# Interface edits in a minibinder against an ABM domain-containing protein

The target is an ABM domain-containing protein from Rubrobacteraceae.

Target sequence: MYAVVAIFNLERAWDEEQQRTVEEQLIPTTRQVPGFVSGYWMSDPAEPRTHVLTIWDTEEQARTFIGFVQGRRPDAEKAGVSYESMTAVEVIGEAHR

Starting binder sequence: MSEEERRRRKREIAERLEKKNRKLEADPDDPEVMKEIIDILEEGAKVLQNSFVDGALNQAKKPGISGKTIYLIGQFFINILRQ

Modelled complex:
């Protein structure tokens, strides 16, 4: 099981339009990528940044998803979003309540 | 394009893509099947108008792309087209 850990920088503070994009476009589309298990889309109220954690069945699926996100870069830049980092890492432990 | 026409177009593309994706799964190194799939992905991207779909298409068109990765992209398109 693999995780993708991503950090994005925003030109402007988090707002309702950006929240709507996450809920109506990013999350529903990501859930359709083969191997998606779960995810958290997180906003930093102190800085114009987002953190996204997604969990995948396999390393190949996680890295394929990274490719999808990197392929969106031109559209993201037009929307004032730049990519700081995006990393695939193995899940070596998990816990849930 | 009407909503009904869009749904019919999506079903048609998904059916064609699924057939070719099954062929690729059986023979991942078939360059003609890979090319046919990429052509269908281009059709799908125009109908879907989705930035993740565009990103996946860009990945599929990169030189040296593996048949396994194209297969995963094909499954992604099928999932989206069938919503």
């Amino acid at each position: 099981m693999y995780a993708v850990v991503a950090i994005f920088n925003l030109e402007r503070a988090w707002d309702e339009e950006q929240q709507r994009t996450v809920e109506e476009q990013l999350i529903p589309t990501t859930r359709q990528v083969p191997g998606f298990v779960s995810g958290y889309w997180m906003s930093d109220p102190a800085e114009p940044r987002t953190h996204v954690l997604t969990i995948w069945d396999t390393e190949e699926q996680a890295r394929t998803f990274i490719g999808f996100v990197q392929g969106r870069r031109p559209d993201a830049e037009k929307a004032g979003v730049s990519y700081e980092s995006m990393t695939a890492v193995e899940v070596i432990g998990e816990a849930h309540r | 394009m009407s909503e009904e026409e869009r749904r019919r177009r999506k079903r048609e593309i998904a059916e064609r893509l699924e057939k070719k994706n099954r062929k690729l799964e059986a023979d991942p190194d078939d360059p003609e099947v890979m090319k046919e799939i990429i052509d269908i992905l281009e059709e799908g991207a125009k109908v879907l108008q989705n930035s993740f779909v565009d990103g996946a298409l860009n990945q599929a068109k990169k030189p040296g792309i593996s048949g396994k990765t194209i297969y995963l992209i094909g499954q992604f398109f099928i999932n989206i087209l069938r919503q």

All structures and changes in binding described here are computed predictions, and none has been checked by experiment.

## Binder helices 2 to 4 and target F68

Design 1, K46E/Q59L, ranks about level with the starting binder, which remains the template, the best design so far. Binder position 46, in helix 2, has no lasting target contact with either charge. In helix 3, leucine preserves the packing of Q59 against target G67 and F68 but gives up its hydrogen bond to the F68 backbone.

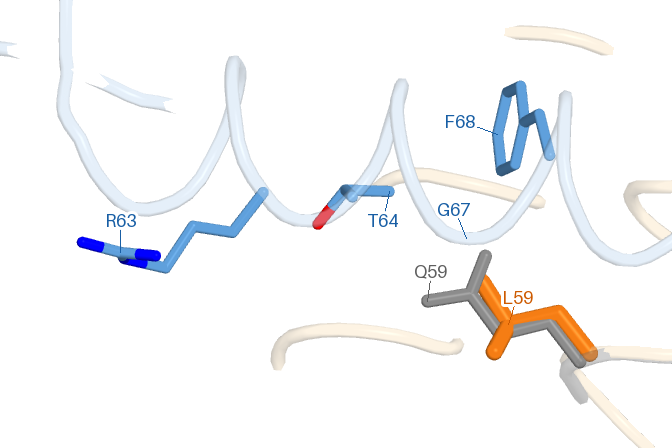
Q59L beside target R63, T64, G67 and F68, with the old side chain in gray, the new one in orange and target residues in blue. Here and below, any dashes link polar atoms that lie close in one sampled model; the text goes by what most predictions agree on, which may be fewer bonds.

Design 2, S51W/I73W, is predicted to impair binding severely. In the template, binder S51 hydrogen-bonds to target R72 and lies against D75, while binder I73 rests on target F68. The variant cannot be placed reliably, so crowding by either tryptophan is only a possible explanation.

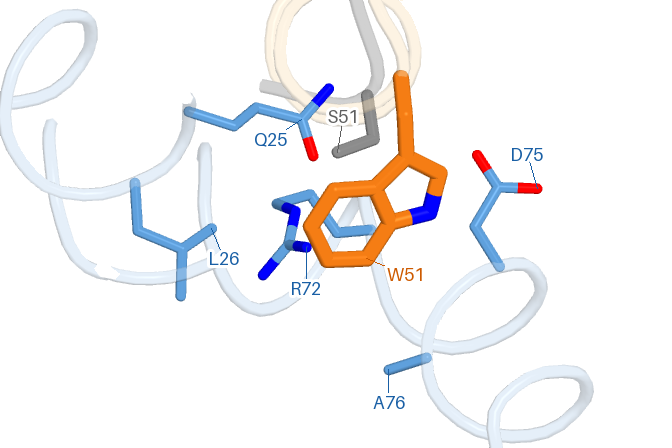
S51W, superimposed on the template's pose, with target Q25, L26, R72, D75 and A76.

Design 3, I73V, leaves predicted binding essentially unchanged and is not kept. The shorter valine still reaches target F68 from helix 4, suggesting that isoleucine's extra carbon is dispensable.

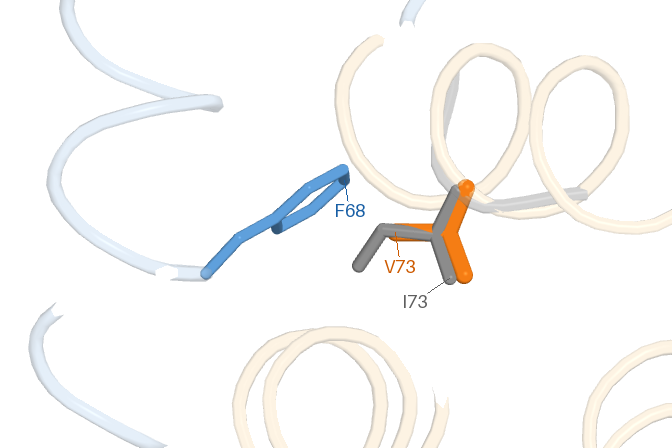
I73V beside target F68.

Design 4, I73T, is predicted to improve binding and becomes the template. Threonine also rests on target F68. Nearby, binder L72 gains contact with target P34, while binder Q59 loses its packing and hydrogen bond with F68. Since threonine resembles valine in size, its hydroxyl may matter, although the contacts do not show how.

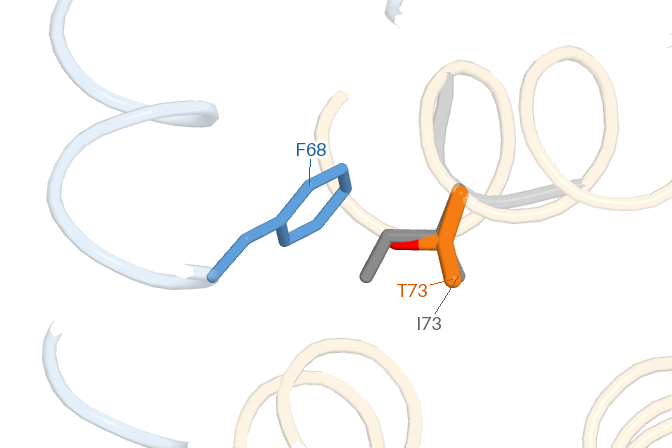
I73T beside target F68.

Design 5, K35E, ranks much like the template and is set aside. Neither lysine nor glutamate at this helix 2 position engages the target consistently, which probably explains why the charge reversal is tolerated.

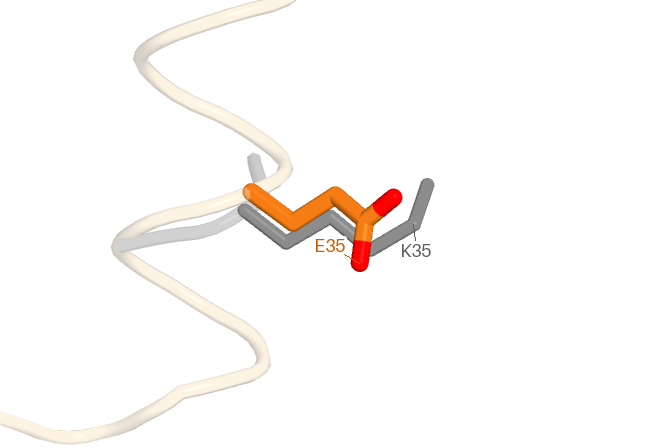
K35E, with no target residue near enough to draw.

## Around target Q32, P34 and R72

Design 6, N79Y, is predicted to bind far more weakly. Binder N79, in helix 4, lies against target Q32 and hydrogen-bonds to its backbone, whereas tyrosine only grazes Q32. Binder L72 and Q83 also lose contact with target P34 and Q32, respectively. The ring appears a poor substitute for a compact amide.

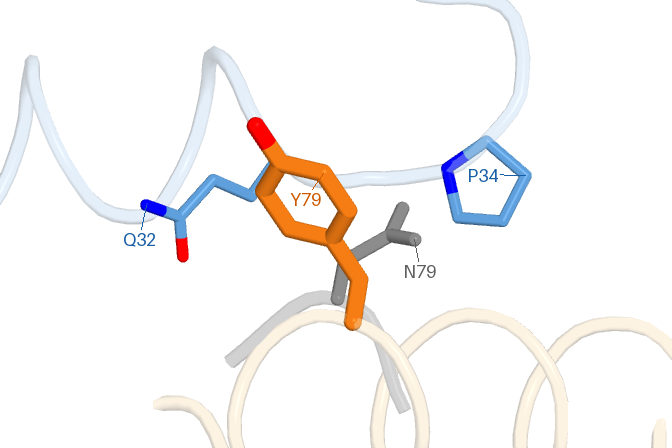
N79Y near target Q32 and P34.

Design 7, G55H/L72F, is predicted to destabilize the complex greatly. Binder G55 only skims the target, while histidine presses against target G71 and R72 and hydrogen-bonds to D75 and the G71 backbone. Phenylalanine at binder position 72 leaves target E60 and reaches V33 and F68. Meanwhile, binder S51 and F52 lose their packing with target D75 and F65, respectively. Added bulk may disturb the fit despite the new contacts, but neither edit is tested alone.

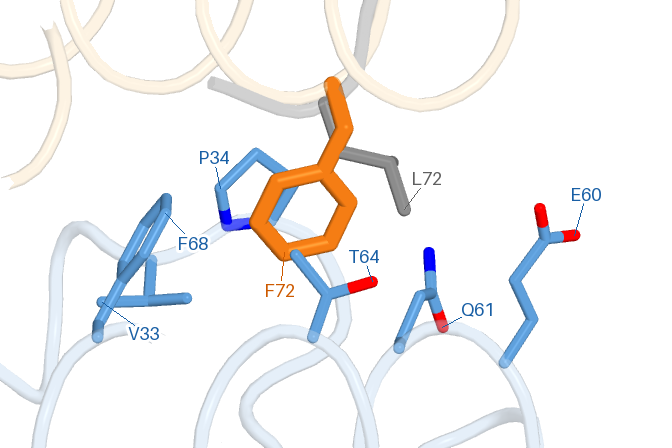
L72F among target V33, P34, E60, Q61, T64 and F68.

Design 8, N79T, ranks worse. Threonine stays against target Q32 but lacks the hydrogen bond to its backbone. A new hydrogen bond from binder Q83 to Q32 apparently does not compensate.

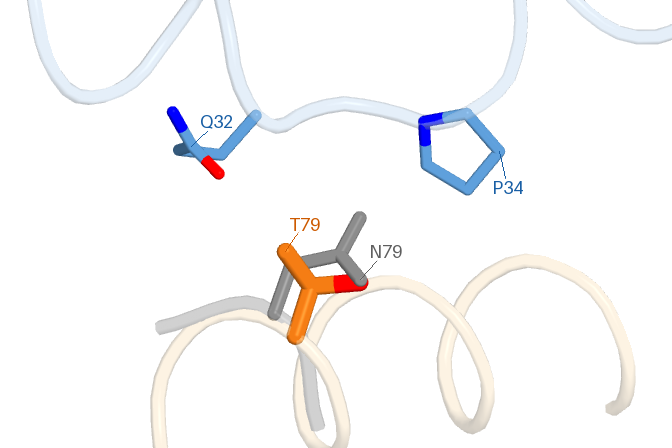
N79T near target Q32 and P34.

Design 9, N79S, is predicted to weaken binding. Serine hydrogen-bonds to target Q32, but the backbone bond and packing of asparagine are gone. Binder K68 gains a salt bridge to target E60, while binder L72 leaves target P34 and E60. Together, the replacements suggest that asparagine has the reach and geometry to engage the Q32 backbone.

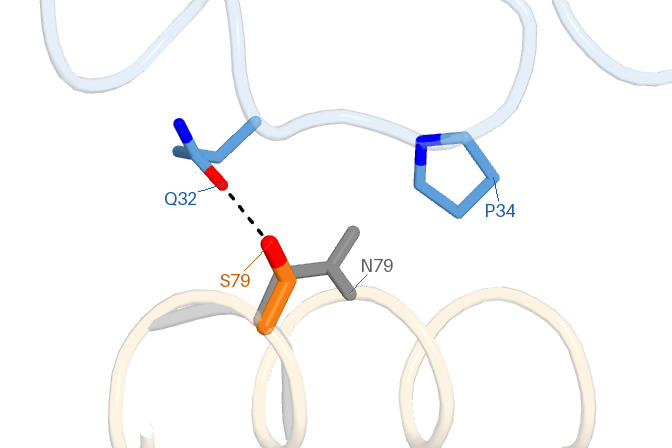
N79S near target Q32 and P34.

Design 10, S51Q/F52W, makes little difference to predicted binding, and the template stands. Tryptophan retains the contacts of binder F52 with target T29, F65, F68 and R72 and extends to L26 and V69. Glutamine stays beside target D75 but lacks serine's hydrogen bond to R72, and binder N58 loses its bond to the target G71 backbone. Broader packing and lost hydrogen bonds may cancel.

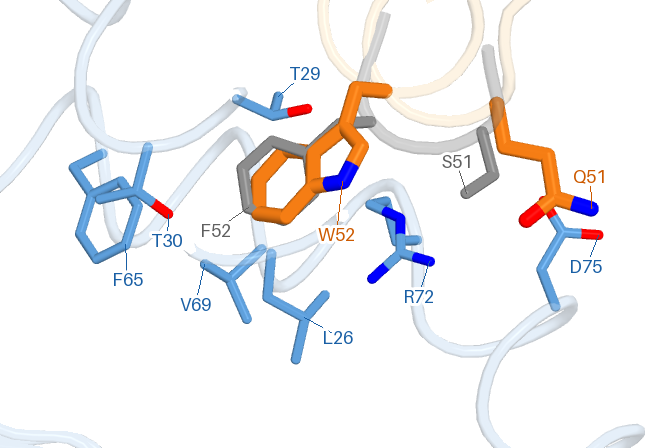
S51Q/F52W with target L26, T29, T30, F65, V69, R72 and D75.

Design 11, F76N, ranks far worse. Binder F76, in helix 4, spans target T29, Q32, V33, P34 and F68, a largely nonpolar surface well suited to an aromatic ring. No dependable binding mode emerges with asparagine, plausibly because a small polar side chain cannot cover this patch.

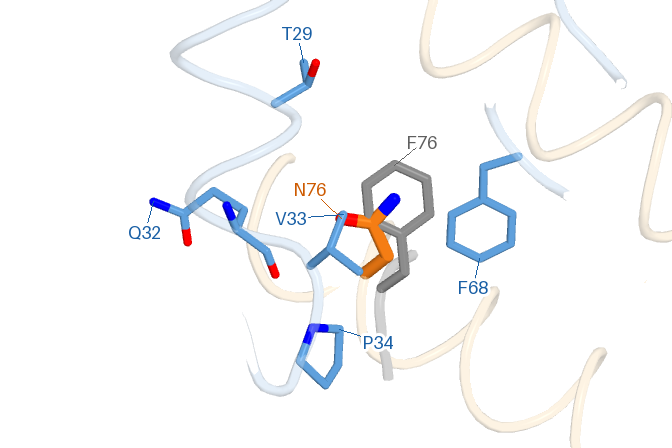
F76N with target T29, Q32, V33, P34 and F68.

## Binder helices 1, 3 and 4 and the target helix bearing G67

Design 12, Q59D, is predicted to strengthen binding and joins I73T in the template. Aspartate touches target G67 just as glutamine does, so the contacts leave the gain unexplained.

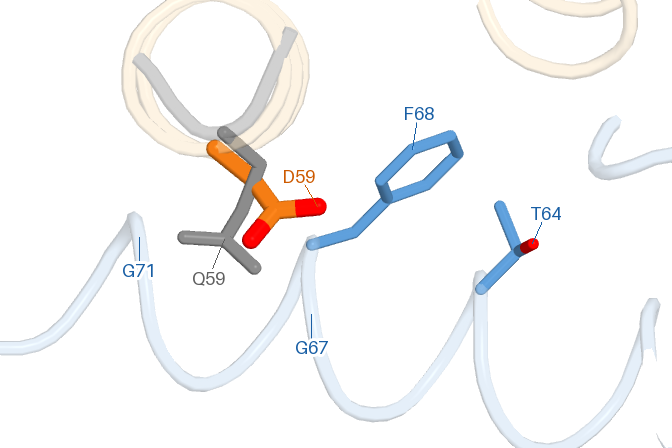
Q59D beside target T64, G67, F68 and G71.

Design 13, D54E/A56L, is predicted to impair binding sharply. In the template's helix 3, D54 sits near the like-charged target D75, and A56 fits against target F68. Glutamate keeps the negative charge, and leucine may be too large for the space alanine fills. The variant's placement is uncertain, and the two effects cannot be separated.

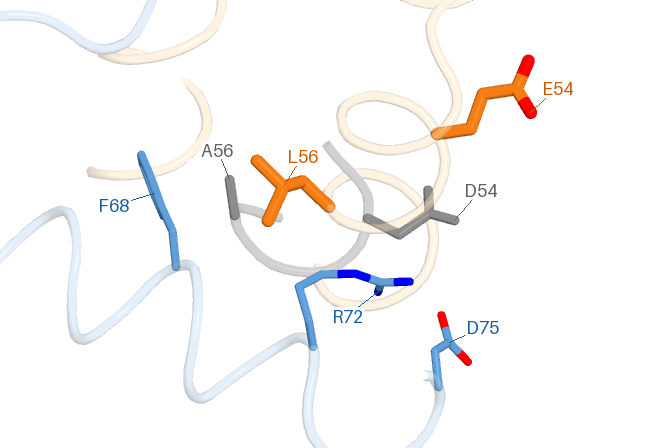
D54E/A56L with target F68, R72 and D75.

Design 14, K23R, has no appreciable effect on rank and is not retained. This helix 1 position keeps its positive charge and makes no persistent target contact before or after.

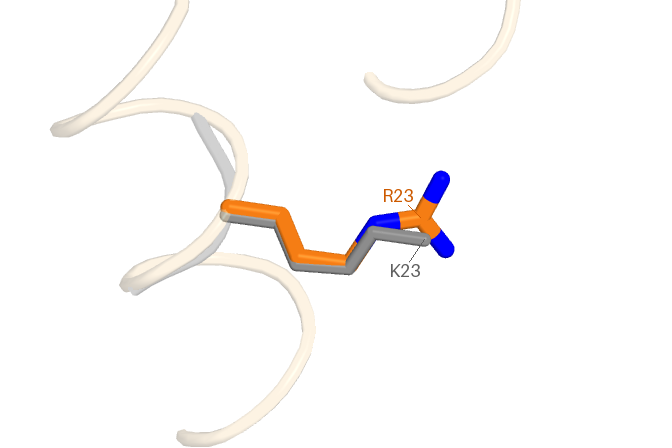
K23R, with no target residue close enough to show.

Design 15, D59Y/I80M, is predicted to bind more tightly, and both edits enter the template. Tyrosine keeps the contact with target G67 and adds F68, a plausible partner for its ring. Methionine, like isoleucine, lies against target T29 and Q32, and binder Q75 gains contact with target P34. Either the aromatic contact or methionine's flexibility could contribute.

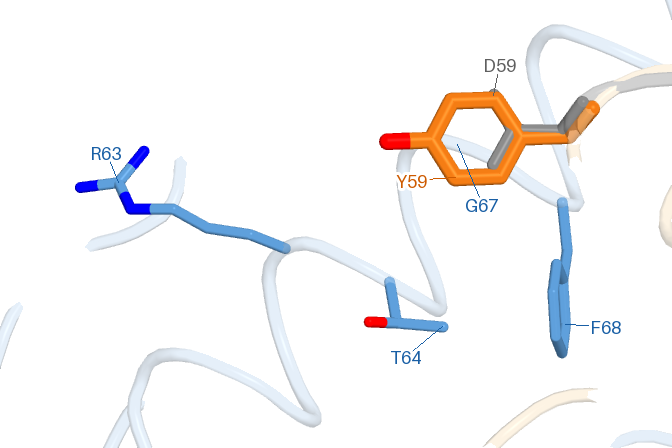
D59Y beside target R63, T64, G67 and F68.

Design 16, Y59D/N79T, is predicted to destabilize the complex. Binder position 59 loses target F68, position 79 loses its bond to the target Q32 backbone, and binder Q75 leaves target P34. N79T alone already ranks worse in design 8, so this result does not establish the value of Y59.

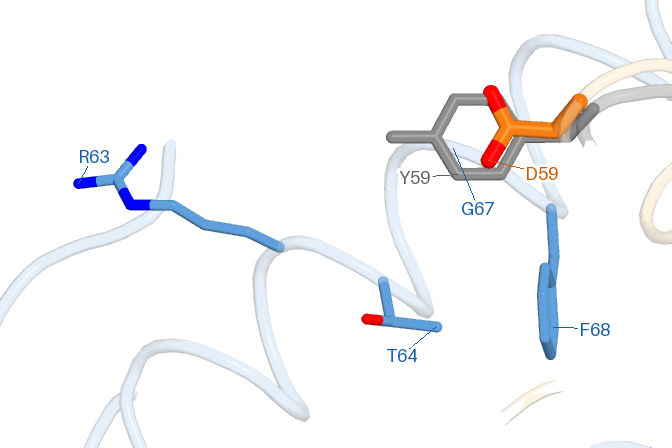
Y59D beside target R63, T64, G67 and F68.

## The surface beside target P34

Design 17, L72H, ranks worse. Leucine lies across target P34, E60, Q61 and T64, whereas histidine contacts only E60, forming a hydrogen bond with it. That bond seems not to repay the lost packing.

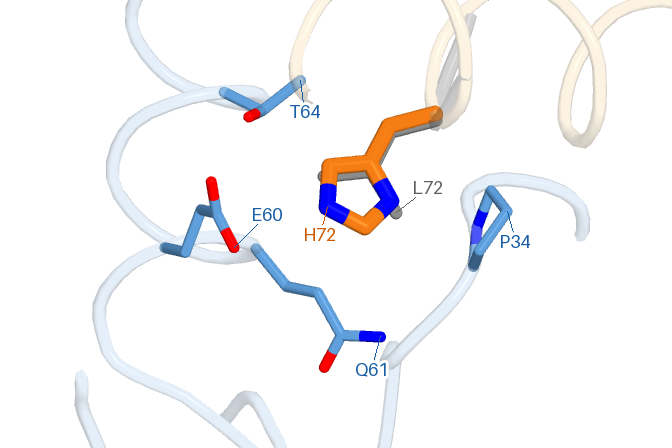
L72H among target P34, E60, Q61 and T64.

Design 18, Y59F/F76Y, is predicted to bind about as tightly as the template and is not adopted. Binder F59 still meets target G67 and F68, suggesting that these contacts need no hydroxyl. Binder Y76 covers the same patch as F76 apart from target T29, and binder F52 loses contact with target F68.

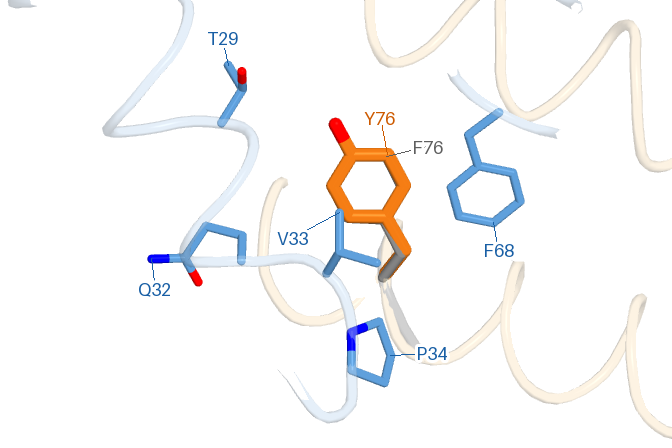
F76Y with target T29, Q32, V33, P34 and F68.

## The whole interface

Design 15 is the best overall. It differs from the starting binder by Q59Y/I73T/I80M and ranks far better.

Final binder sequence: MSEEERRRRKREIAERLEKKNRKLEADPDDPEVMKEIIDILEEGAKVLQNSFVDGALNYAKKPGISGKTIYLTGQFFINMLRQ

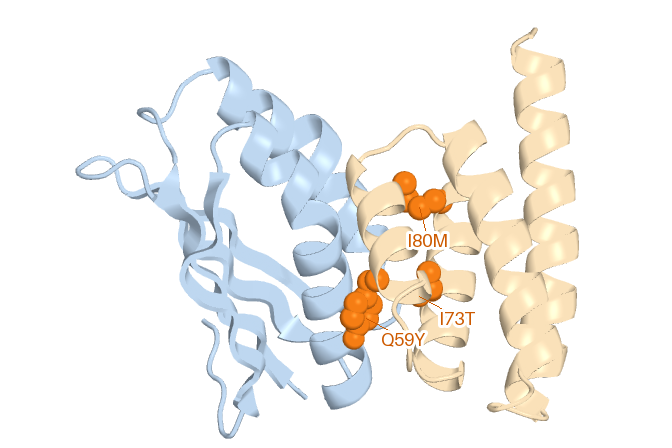
The final complex, with the target in pale blue, the binder in pale orange and the side chains changed by Q59Y/I73T/I80M as orange spheres.

The predictions favor a binder whose helices 3 and 4 cover the target surface around T29, V33, P34, F65 and F68. Aromatic rings at binder positions 52 and 76 supply much of this packing, with phenylalanine retained at both and W52 and Y76 each tolerated in a paired edit. Leucine is preferred at binder position 72, and threonine over isoleucine or valine at 73. Binder Y59 and M80 are favored as a pair, although position 59 accepts varied side chains. Among polar contacts, the clearest preference is for binder N79 bonded to the target Q32 backbone. Binder S51 and N58 add hydrogen bonds to target R72 and the G71 backbone, respectively.

The predictions disfavor tyrosine, threonine or serine at binder position 79, a small polar residue such as asparagine at 76, and histidine at 72. They also argue against enlarging the binder pairs S51/I73, G55/L72 and D54/A56, although the residue responsible within each pair remains unresolved.